User: The target is an antibiotic biosynthesis monooxygenase from Virgibacillus, possibly just one domain of it, and the binder is a nanobody.

Target sequence: MKAYMTNGTYSFLKQLEQKYHHKQFLFMENEANTLAYYEGEGKSIFASGRTYDILQGTGTCLKRGFVAMHHIPVTEEGQPVFEHQMQHRDNILVTTPGFQAFRFLKPTKGHVYVILTQWSTKAAYESWKATETYTKLYQNHHVKLPAYFADRPFNALYHMVKEDDEKQ

Starting nanobody: EVQLVESGGGLVQAGESLRLSCAASGSLDNFLVLGWYRQPPGKQREGVAAIHIGGEKWYAESVKGRFAISKANAKNTVYLQMNSLRPEDTAVYYCKVLLDNGDYWGQGTQVTVSS

The two are predicted to dock like this:
């Protein structure tokens, strides 16, 4: 199972979804851009974009809510260690208030992994971020990076886009 | 594949300003990180400023409030506005772009700040 995503205008990305009507995109946005996301197999329908192997998945990505994508650059040598360290990290999330989905995404090209979490609201995400569980997961990132990180992690945050065609 | 060309460096006096430009040969629409690094004489290369995917900006503490990073999407160009320059800002400045398939670096532009 793979995850595919790209940036673009909502109108362009919606047009692309309609052309490939057997695929359903999740649209999300912030002040910087609009992003389309879908899961599947085979070659990406996006001409340019990012493709990932889904190493772990819990919950269902919904068309409503708030998405956090945590980007983690990992050294080539450190990839097996990092992937092992990420095992079982989704177990705690299942019982967290507002949790909707988790995806651990390995890039098919390059070295930047993505941890995707989806929440019912931004407030639910912020409450989770304030926990000791979140701090333990990312504690070394704030003071001292783990040896397997190639660079400092960074976040991209989005709200899910409500689609007008749901009335049909 | 992206090629990066920096420009706008030079010799200036302390307190003056410079604007660095980084022209990309290709689209920056799906970047992960756009950044500026610098290498002071006799020191290791260090991060100066970045724009991350999603729009967040980061600055090194030593330049916060004095430097500003920006992007002109229509021109595939990244800028670094450097105000209130100090002799310790003297360095070769490098543009860096992180795409899904790796890092791309420019060749660097010299900035020299005299007291």
């Amino acid at each position: 199972m793979k995850a595919y995503m790209t940036n673009g205008t909502y109108s362009f990305l919606k047009q692309l979804e309609q052309k490939y009507h057997h695929k359903q995109f999740l649209f999300m946005e912030n002040e910087a851009n609009t992003l389309a996301y879908y899961e599947g197999e085979g070659k990406s329908i996006f001409a340019s974009g990012r493709t990932y192997d889904i190493l772990q998945g819990t919950g269902t990505c919904l068309k409503r809510g708030f998405v956090a994508m945590h980007h983690i650059p990992v050294t080539e040598e450190g990839q097996p260690v990092f992937e092992h360290q990420m095992q079982h990290r989704d177990n705690i999330l299942v019982t967290t208030p507002g949790f909707q989905a988790f995806r651990f995404l390995k890039p098919t090209k390059g070295h930047v992994y993505v941890i995707l979490t989806q929440w019912s609201t931004k407030a639910a995400y912020e409450s989770w971020k304030a926990t000791e569980t979140y701090t333990k997961l990312y504690q070394n990132h704030h003071v001292k990076l783990p040896a397997y990180f190639a660079d400092r992690p960074f976040n991209a945050l989005y709200h899910m886009v409500k689609e007008d065609d749901e009335k049909q | 594949e992206v090629q990066l060309v920096e420009s706008g460096g030079g010799l200036v006096q302390a307190g003056e300003s410079l604007r660095l430009s980084c022209a990309a040969s290709g689209s920056l629409d799906n970047f992960l990180v756009l950044g500026w690094y610098r290498q002071p004489p006799g020191k290791q290369r260090e991060g100066v400023a970045a724009i991350h995917i999603g729009g967040e900006k980061w600055y090194a503490e030593s330049v916060k409030g004095r430097f500003a990073i920006s992007k002109a999407n229509a021109k595939n160009t990244v800028y670094l506005q450097m105000n209130s320059l100090r002799p310790e800002d003297t360095a070769v400045y490098y543009c860096k772009v992180l795409l899904d398939n790796g890092d791309y670096w420019g060749q660097g532009t010299q900035v020299t700040v005299s007291s």

Where is the site?

Model: It spans strands bearing the target's Asn7, Arg50, Val112 and Phe154, and loops bearing Lys109 and Gly110. Numbering is sequential along each chain, not by an antibody scheme. All structures and binding effects here are predicted rather than measured. Each mutant is compared with the parent sequence, the best design so far.

User: What does changing histidine 52 to tyrosine in the binder's CDR2 do?

Model: The histidine rests against the target's Phe154. The substitution is predicted to be beneficial and joins the parent sequence. Tyrosine keeps that contact, perhaps fitting the phenyl ring better.

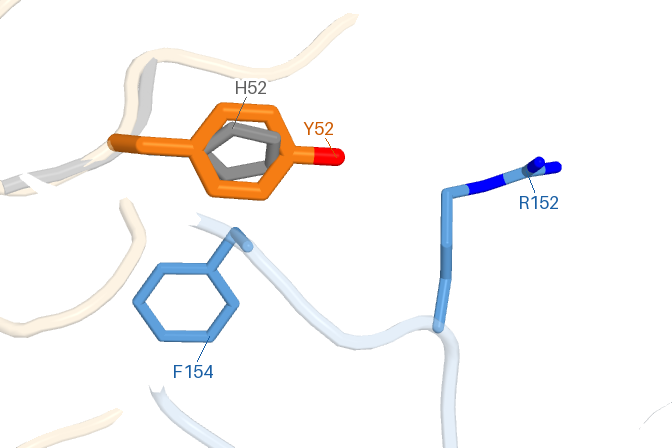
Histidine 52 to tyrosine near target Arg152 and Phe154, with the old side chain gray, the new one orange and target residues blue. Dashes in these pictures mark polar contacts in a single prediction; some don't hold up in repeat predictions, and the text doesn't count them.

User: And leucine 32 to asparagine, in CDR1?

Model: The leucine lies against the target's Arg50 and Val112. Predicted affinity is lower, and the mutant cannot be placed reliably. A polar amide probably suits this greasy contact poorly.

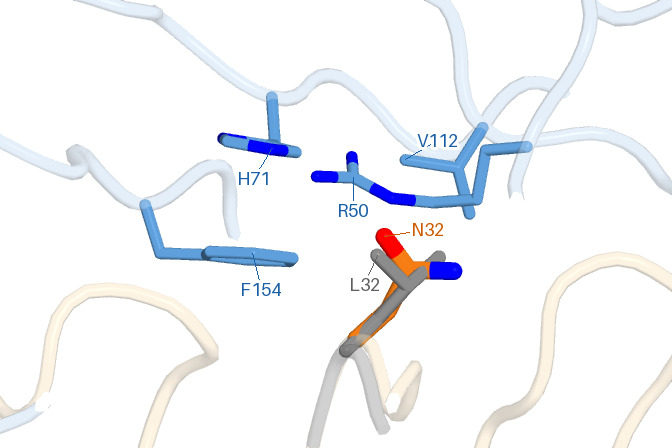
Leucine 32 to asparagine, with target Arg50, His71, Val112 and Phe154.

User: What about asparagine 101 to serine, in CDR3?

Model: The asparagine meets the target's Lys109. The modelled interface improves, so serine is carried forward. It touches the same lysine, leaving the gain unexplained by contacts.

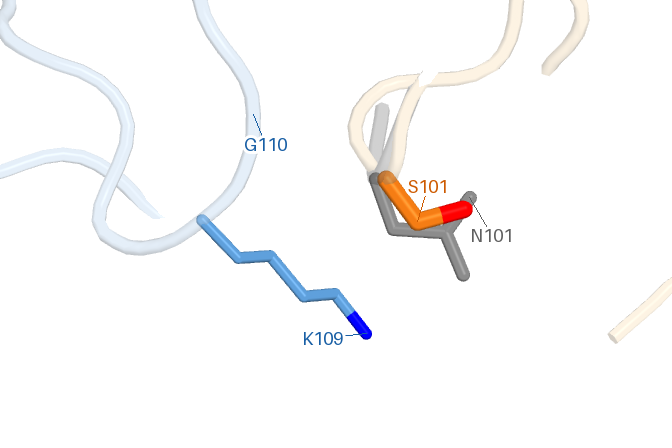
Asparagine 101 to serine, with target Lys109 and Gly110.

User: How does tyrosine 52 to glutamine fare?

Model: It replaces the ring beside the target's Phe154, and comes out behind in the prediction. Glutamine still reaches Phe154, though its flexible chain may fit less snugly.

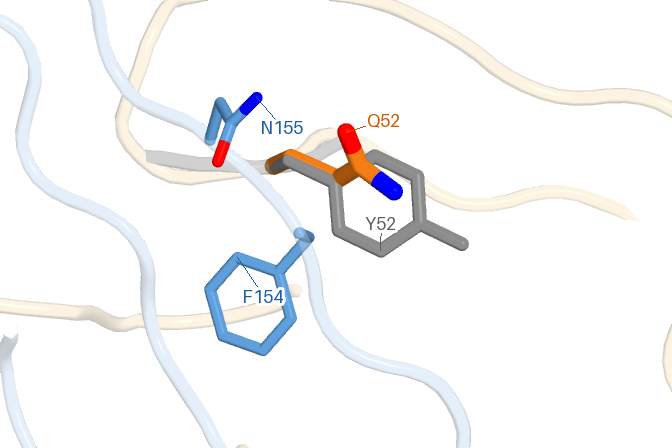
Tyrosine 52 to glutamine, with target Phe154 and Asn155.

User: What if CDR2 takes both glycine 54 to serine and glycine 55 to arginine?

Model: Gly54 grazes the target's Asn30, Ala32, Asn155 and Ala156, while Gly55 grazes Ala32. The pair is predicted to be deleterious. Serine makes only light contact, and arginine leans on Ala32. The binder gains contacts with target Asp151 and Val112, but CDR1 loses hydrogen bonds to Thr6 and Asn7. Neither substitution can be blamed alone.

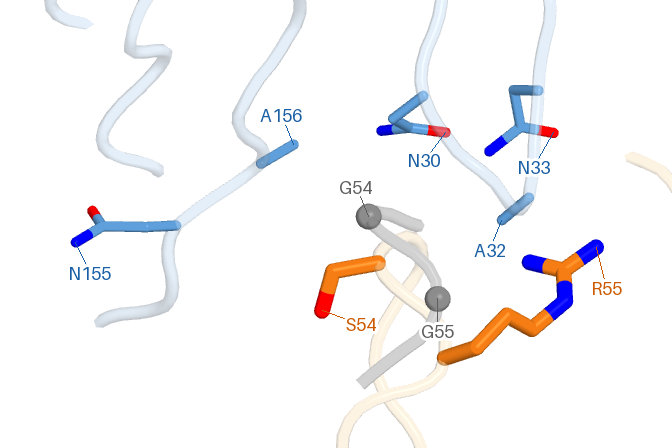
Glycine 54 to serine and glycine 55 to arginine, with target Asn30, Ala32, Asn33, Asn155 and Ala156.

User: And glycine 55 to alanine by itself?

Model: That glycine only brushes the target's Ala32. The modelled interface deteriorates. The new methyl meets Ala32, but binder Asn30 stops nestling against target Thr6, a distant loss that may outweigh the gain.

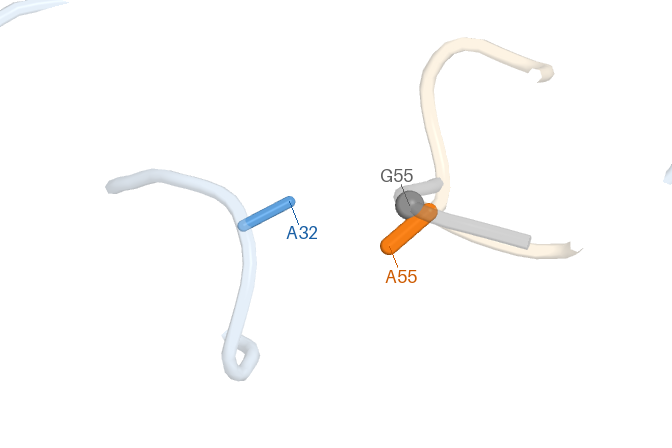
Glycine 55 to alanine, with target Ala32.

User: What happens with leucine 32 to methionine?

Model: In the parent sequence, leucine touches the target's Arg50, Val112 and Phe154. Predicted affinity falls. Methionine keeps these partners and contacts form elsewhere with Asp151 and Val112, yet CDR1 loses its hydrogen bonds to Thr6 and Asn7. Leucine's shape seems to matter as well as its hydrophobicity.

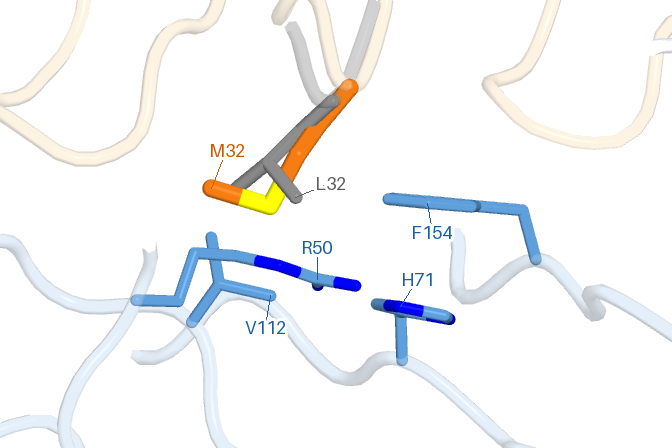
Leucine 32 to methionine, with target Arg50, His71, Val112 and Phe154.

User: How about the binder's asparagine 30 to threonine?

Model: This CDR1 asparagine hydrogen-bonds to the target's Thr6 and to the backbone of Asn7 and Ser48. The mutant comes out behind in the prediction, despite a new salt bridge from binder Lys96 to target Asp151. Threonine merely skims Ser48 and Gly49, probably being too short to replace the amide's bonds.

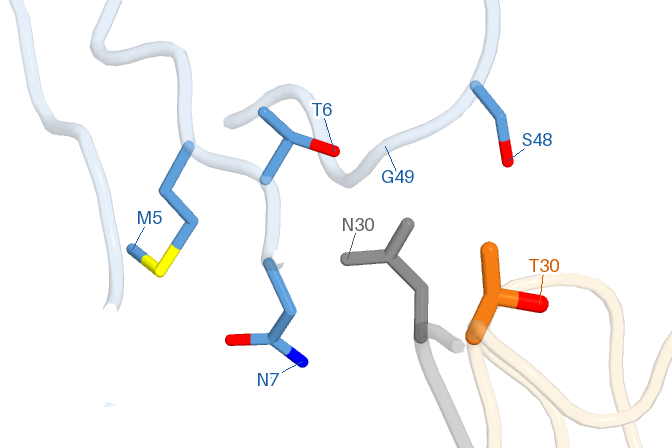
Asparagine 30 to threonine, with target Met5, Thr6, Asn7, Ser48 and Gly49.

User: And glycine 54 to phenylalanine?

Model: The glycine sits lightly against the target's Asn30, Ala32, Asn155 and Ala156. Predicted affinity is far lower, with no dependable binding arrangement. There is likely no room for a ring.

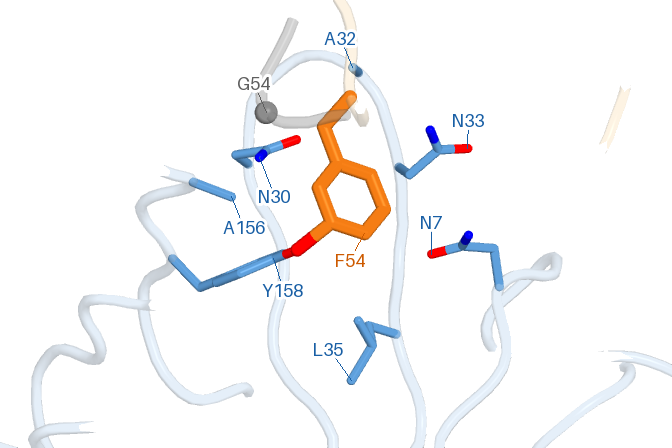
Glycine 54 to phenylalanine, with target Asn7, Asn30, Ala32, Asn33, Leu35, Ala156 and Tyr158.

User: What does serine 101 to aspartate do?

Model: The serine touches the target's Lys109. The change is predicted to be neutral, so serine stays. Aspartate meets the lysine without forming a salt bridge. Binder Asn30 trades its close fit against target Thr6 for a hydrogen bond to Ser48, and binder Asp100 loses its backbone bond to Gly110. Opposite charge alone apparently adds little.

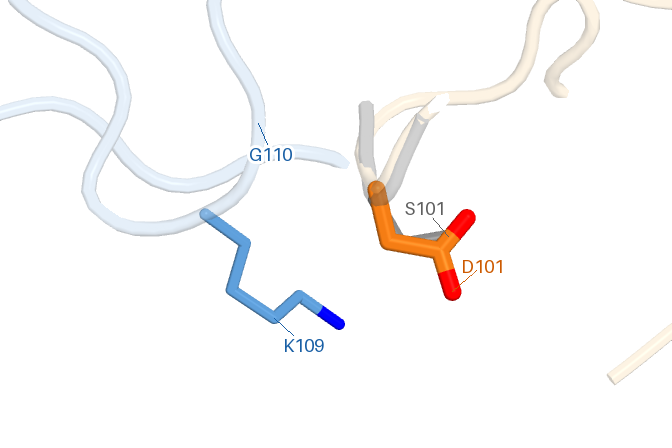
Serine 101 to aspartate, with target Lys109 and Gly110.

User: What about isoleucine 53 to glutamate, in CDR2?

Model: The isoleucine contacts the target's Phe154, and its backbone hydrogen-bonds to Asn33. This substitution is predicted to be strongly deleterious, and the nanobody's placement becomes uncertain. Burying a charge here is probably costly.

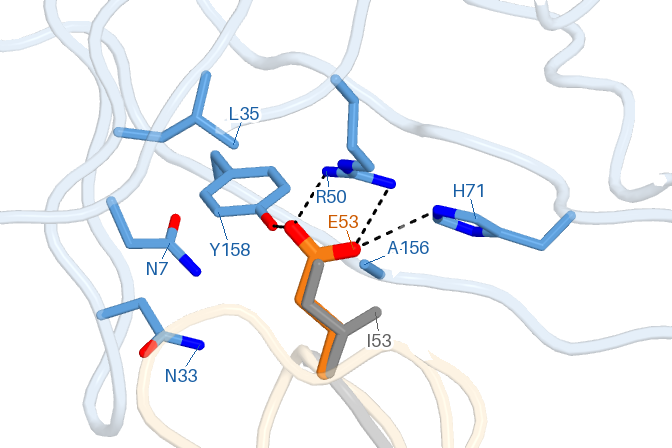
Isoleucine 53 to glutamate, with target Asn7, Asn33, Leu35, Arg50, His71, Ala156 and Tyr158.

User: And leucine 32 to valine with tyrosine 52 to methionine?

Model: Both original residues touch the target's Phe154, and the leucine also meets Arg50 and Val112. The modelled interface deteriorates sharply, leaving no trustworthy arrangement. Valine may lack the reach, but its effect cannot be separated from methionine's.

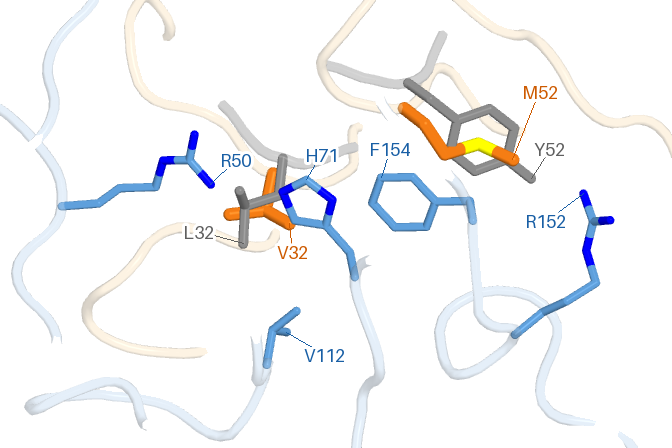
Leucine 32 to valine and tyrosine 52 to methionine, with target Arg50, His71, Val112, Arg152 and Phe154.

User: How does glycine 55 to arginine do alongside serine 101 to glutamate?

Model: The glycine skims the target's Ala32, and the serine meets Lys109. Together the substitutions lower predicted affinity. Arginine presses on Ala32, while glutamate only brushes Lys109 and Gly110. As in the earlier Arg55 mutant, contacts form with target Asp151 and Val112 while CDR1 loses bonds to Thr6 and Asn7. That suggests a role for arginine without isolating it.

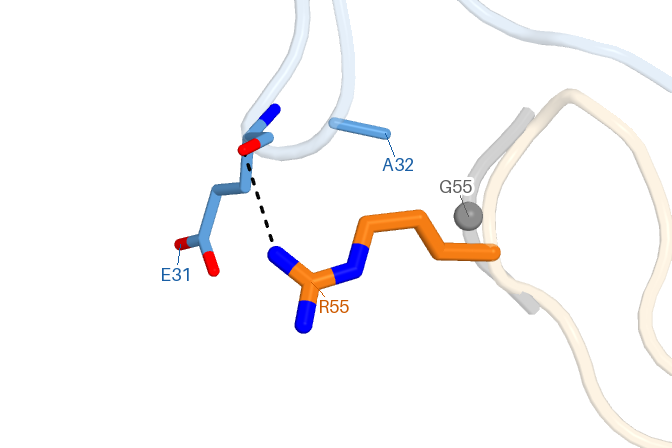
Glycine 55 to arginine, with target Glu31 and Ala32.

User: What of isoleucine 53 to phenylalanine with aspartate 100 to serine?

Model: Ile53 engages the target's Asn33 and Phe154. Asp100, in CDR3, lies against Arg50 and Lys109 and bonds to Gly110 backbone to backbone. This mutant falls behind in the prediction. Phenylalanine contacts Leu35 and Arg50 instead, and serine keeps only Arg50. Bonds form to target Ser48 and Asp151, but binder Asn30 releases Thr6 and Asn7. Either substitution could be responsible.

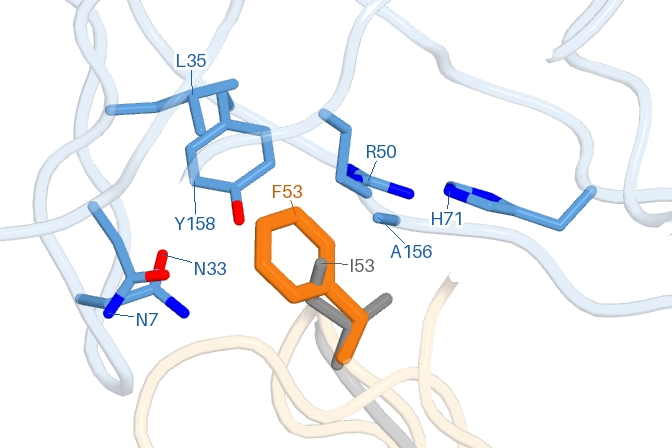
Isoleucine 53 to phenylalanine, with target Asn7, Asn33, Leu35, Arg50, His71, Ala156 and Tyr158.

User: And tyrosine 52 to arginine?

Model: The tyrosine lies on the target's Phe154. The substitution is predicted to be deleterious. Arginine keeps that contact, but binder Ile53 loses its backbone bond to target Asn33 while gaining contact with His71. The long side chain may unsettle the loop.

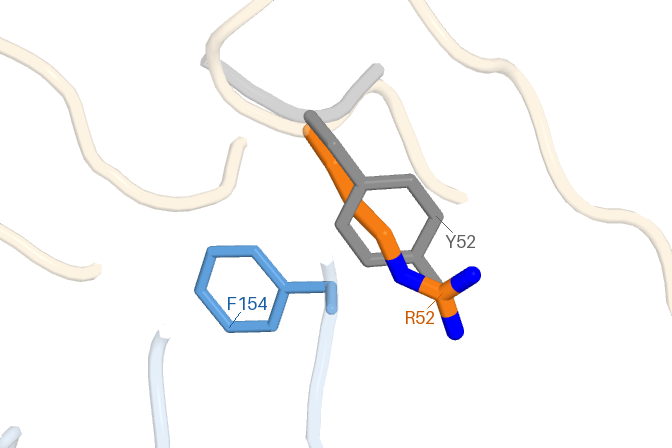
Tyrosine 52 to arginine, with target Phe154.

User: What about isoleucine 53 to tyrosine?

Model: The isoleucine touches the target's Phe154 and bonds through its backbone to Asn33. Predicted affinity drops steeply, and no reliable placement emerges. A bulky ring with a hydroxyl probably fits this space poorly.

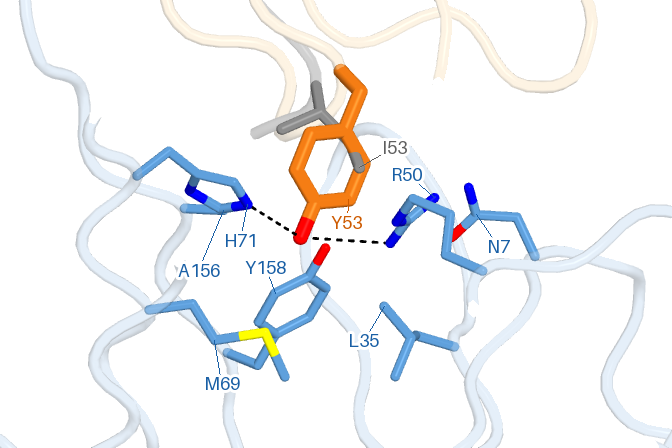
Isoleucine 53 to tyrosine, with target Asn7, Leu35, Arg50, Met69, His71, Ala156 and Tyr158.

User: How does aspartate 100 to asparagine fare?

Model: The aspartate contacts the target's Arg50, Lys109 and Gly110. The mutant comes out ahead in the prediction and becomes the parent sequence. Asparagine retains only Arg50, so contacts do not explain the gain. A neutral amide may be easier to shield from water.

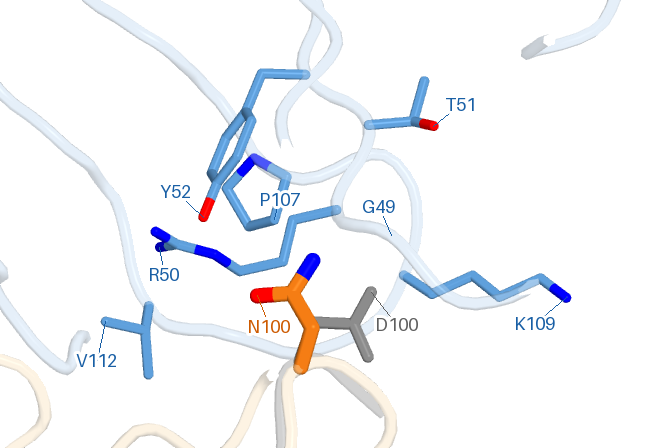
Aspartate 100 to asparagine, with target Gly49, Arg50, Thr51, Tyr52, Pro107, Lys109 and Val112.

User: And tyrosine 52 to asparagine with glycine 55 to histidine?

Model: The tyrosine meets the target's Phe154, and the glycine grazes Ala32. Predicted affinity is higher, and both substitutions are kept. Asparagine holds Phe154, histidine rests on Ala32, and the nanobody shifts. Binder Asp29 settles against target Asn7 and framework Tyr37 against Tyr148, while binder Leu32 leaves Phe154 and Ile53 loses its bond to Asn33. The new seating may explain the gain, which belongs to the pair.

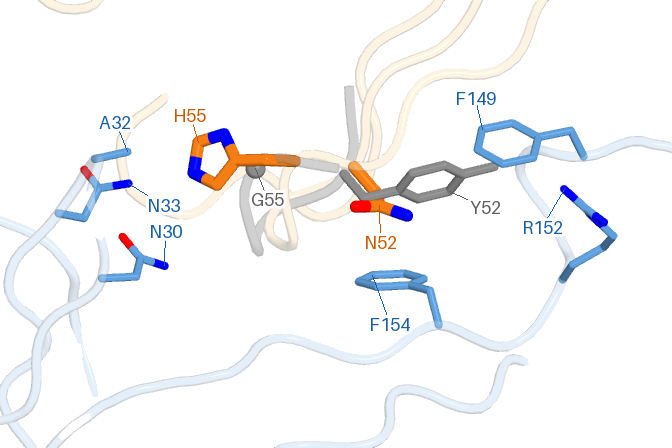
Tyrosine 52 to asparagine and glycine 55 to histidine, with target Asn30, Ala32, Asn33, Phe149, Arg152 and Phe154.

User: Which design is best overall?

Model: That mutant, which carries Asn52, His55, Asn100 and Ser101. It is far ahead of the start in the prediction, with a confidently modelled interface.

Final nanobody: EVQLVESGGGLVQAGESLRLSCAASGSLDNFLVLGWYRQPPGKQREGVAAINIGHEKWYAESVKGRFAISKANAKNTVYLQMNSLRPEDTAVYYCKVLLNSGDYWGQGTQVTVSS

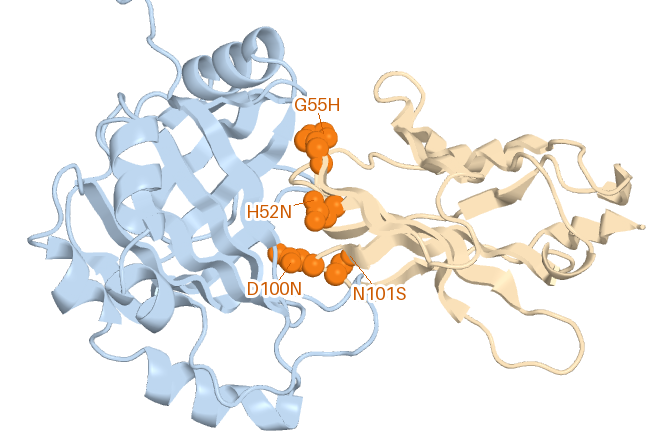
The whole final complex, target pale blue and binder pale orange, with side chains that differ from the start as orange spheres.

User: What does this target want from a binder?

Model: In CDR1, the predictions favor an amide at 30, bonding to the target's Thr6, Asn7 and Ser48, and leucine at 32 against Arg50 and Val112. In CDR2 they favor isoleucine at 53 against target Phe154 and glycine at 54. Position 52 also meets Phe154, and does well as tyrosine, or as asparagine paired with His55.

In CDR3 they favor neutral Asn100, which in the final model touches target Arg50 and hydrogen-bonds to target Tyr52 and the Gly110 backbone, with serine or aspartate at 101. Binder Val33, Tyr37, Ala50 and Trp58 cover the target loop from Tyr148 to Ala150, though none is varied here.

The predictions disfavor replacing binder Leu32 or Asn30, a charge or tyrosine at 53, bulk at 54, glutamine or arginine at 52, and alanine at 55. They also argue against gaining contacts with target Asp151 at the cost of CDR1's hold on Thr6 and Asn7.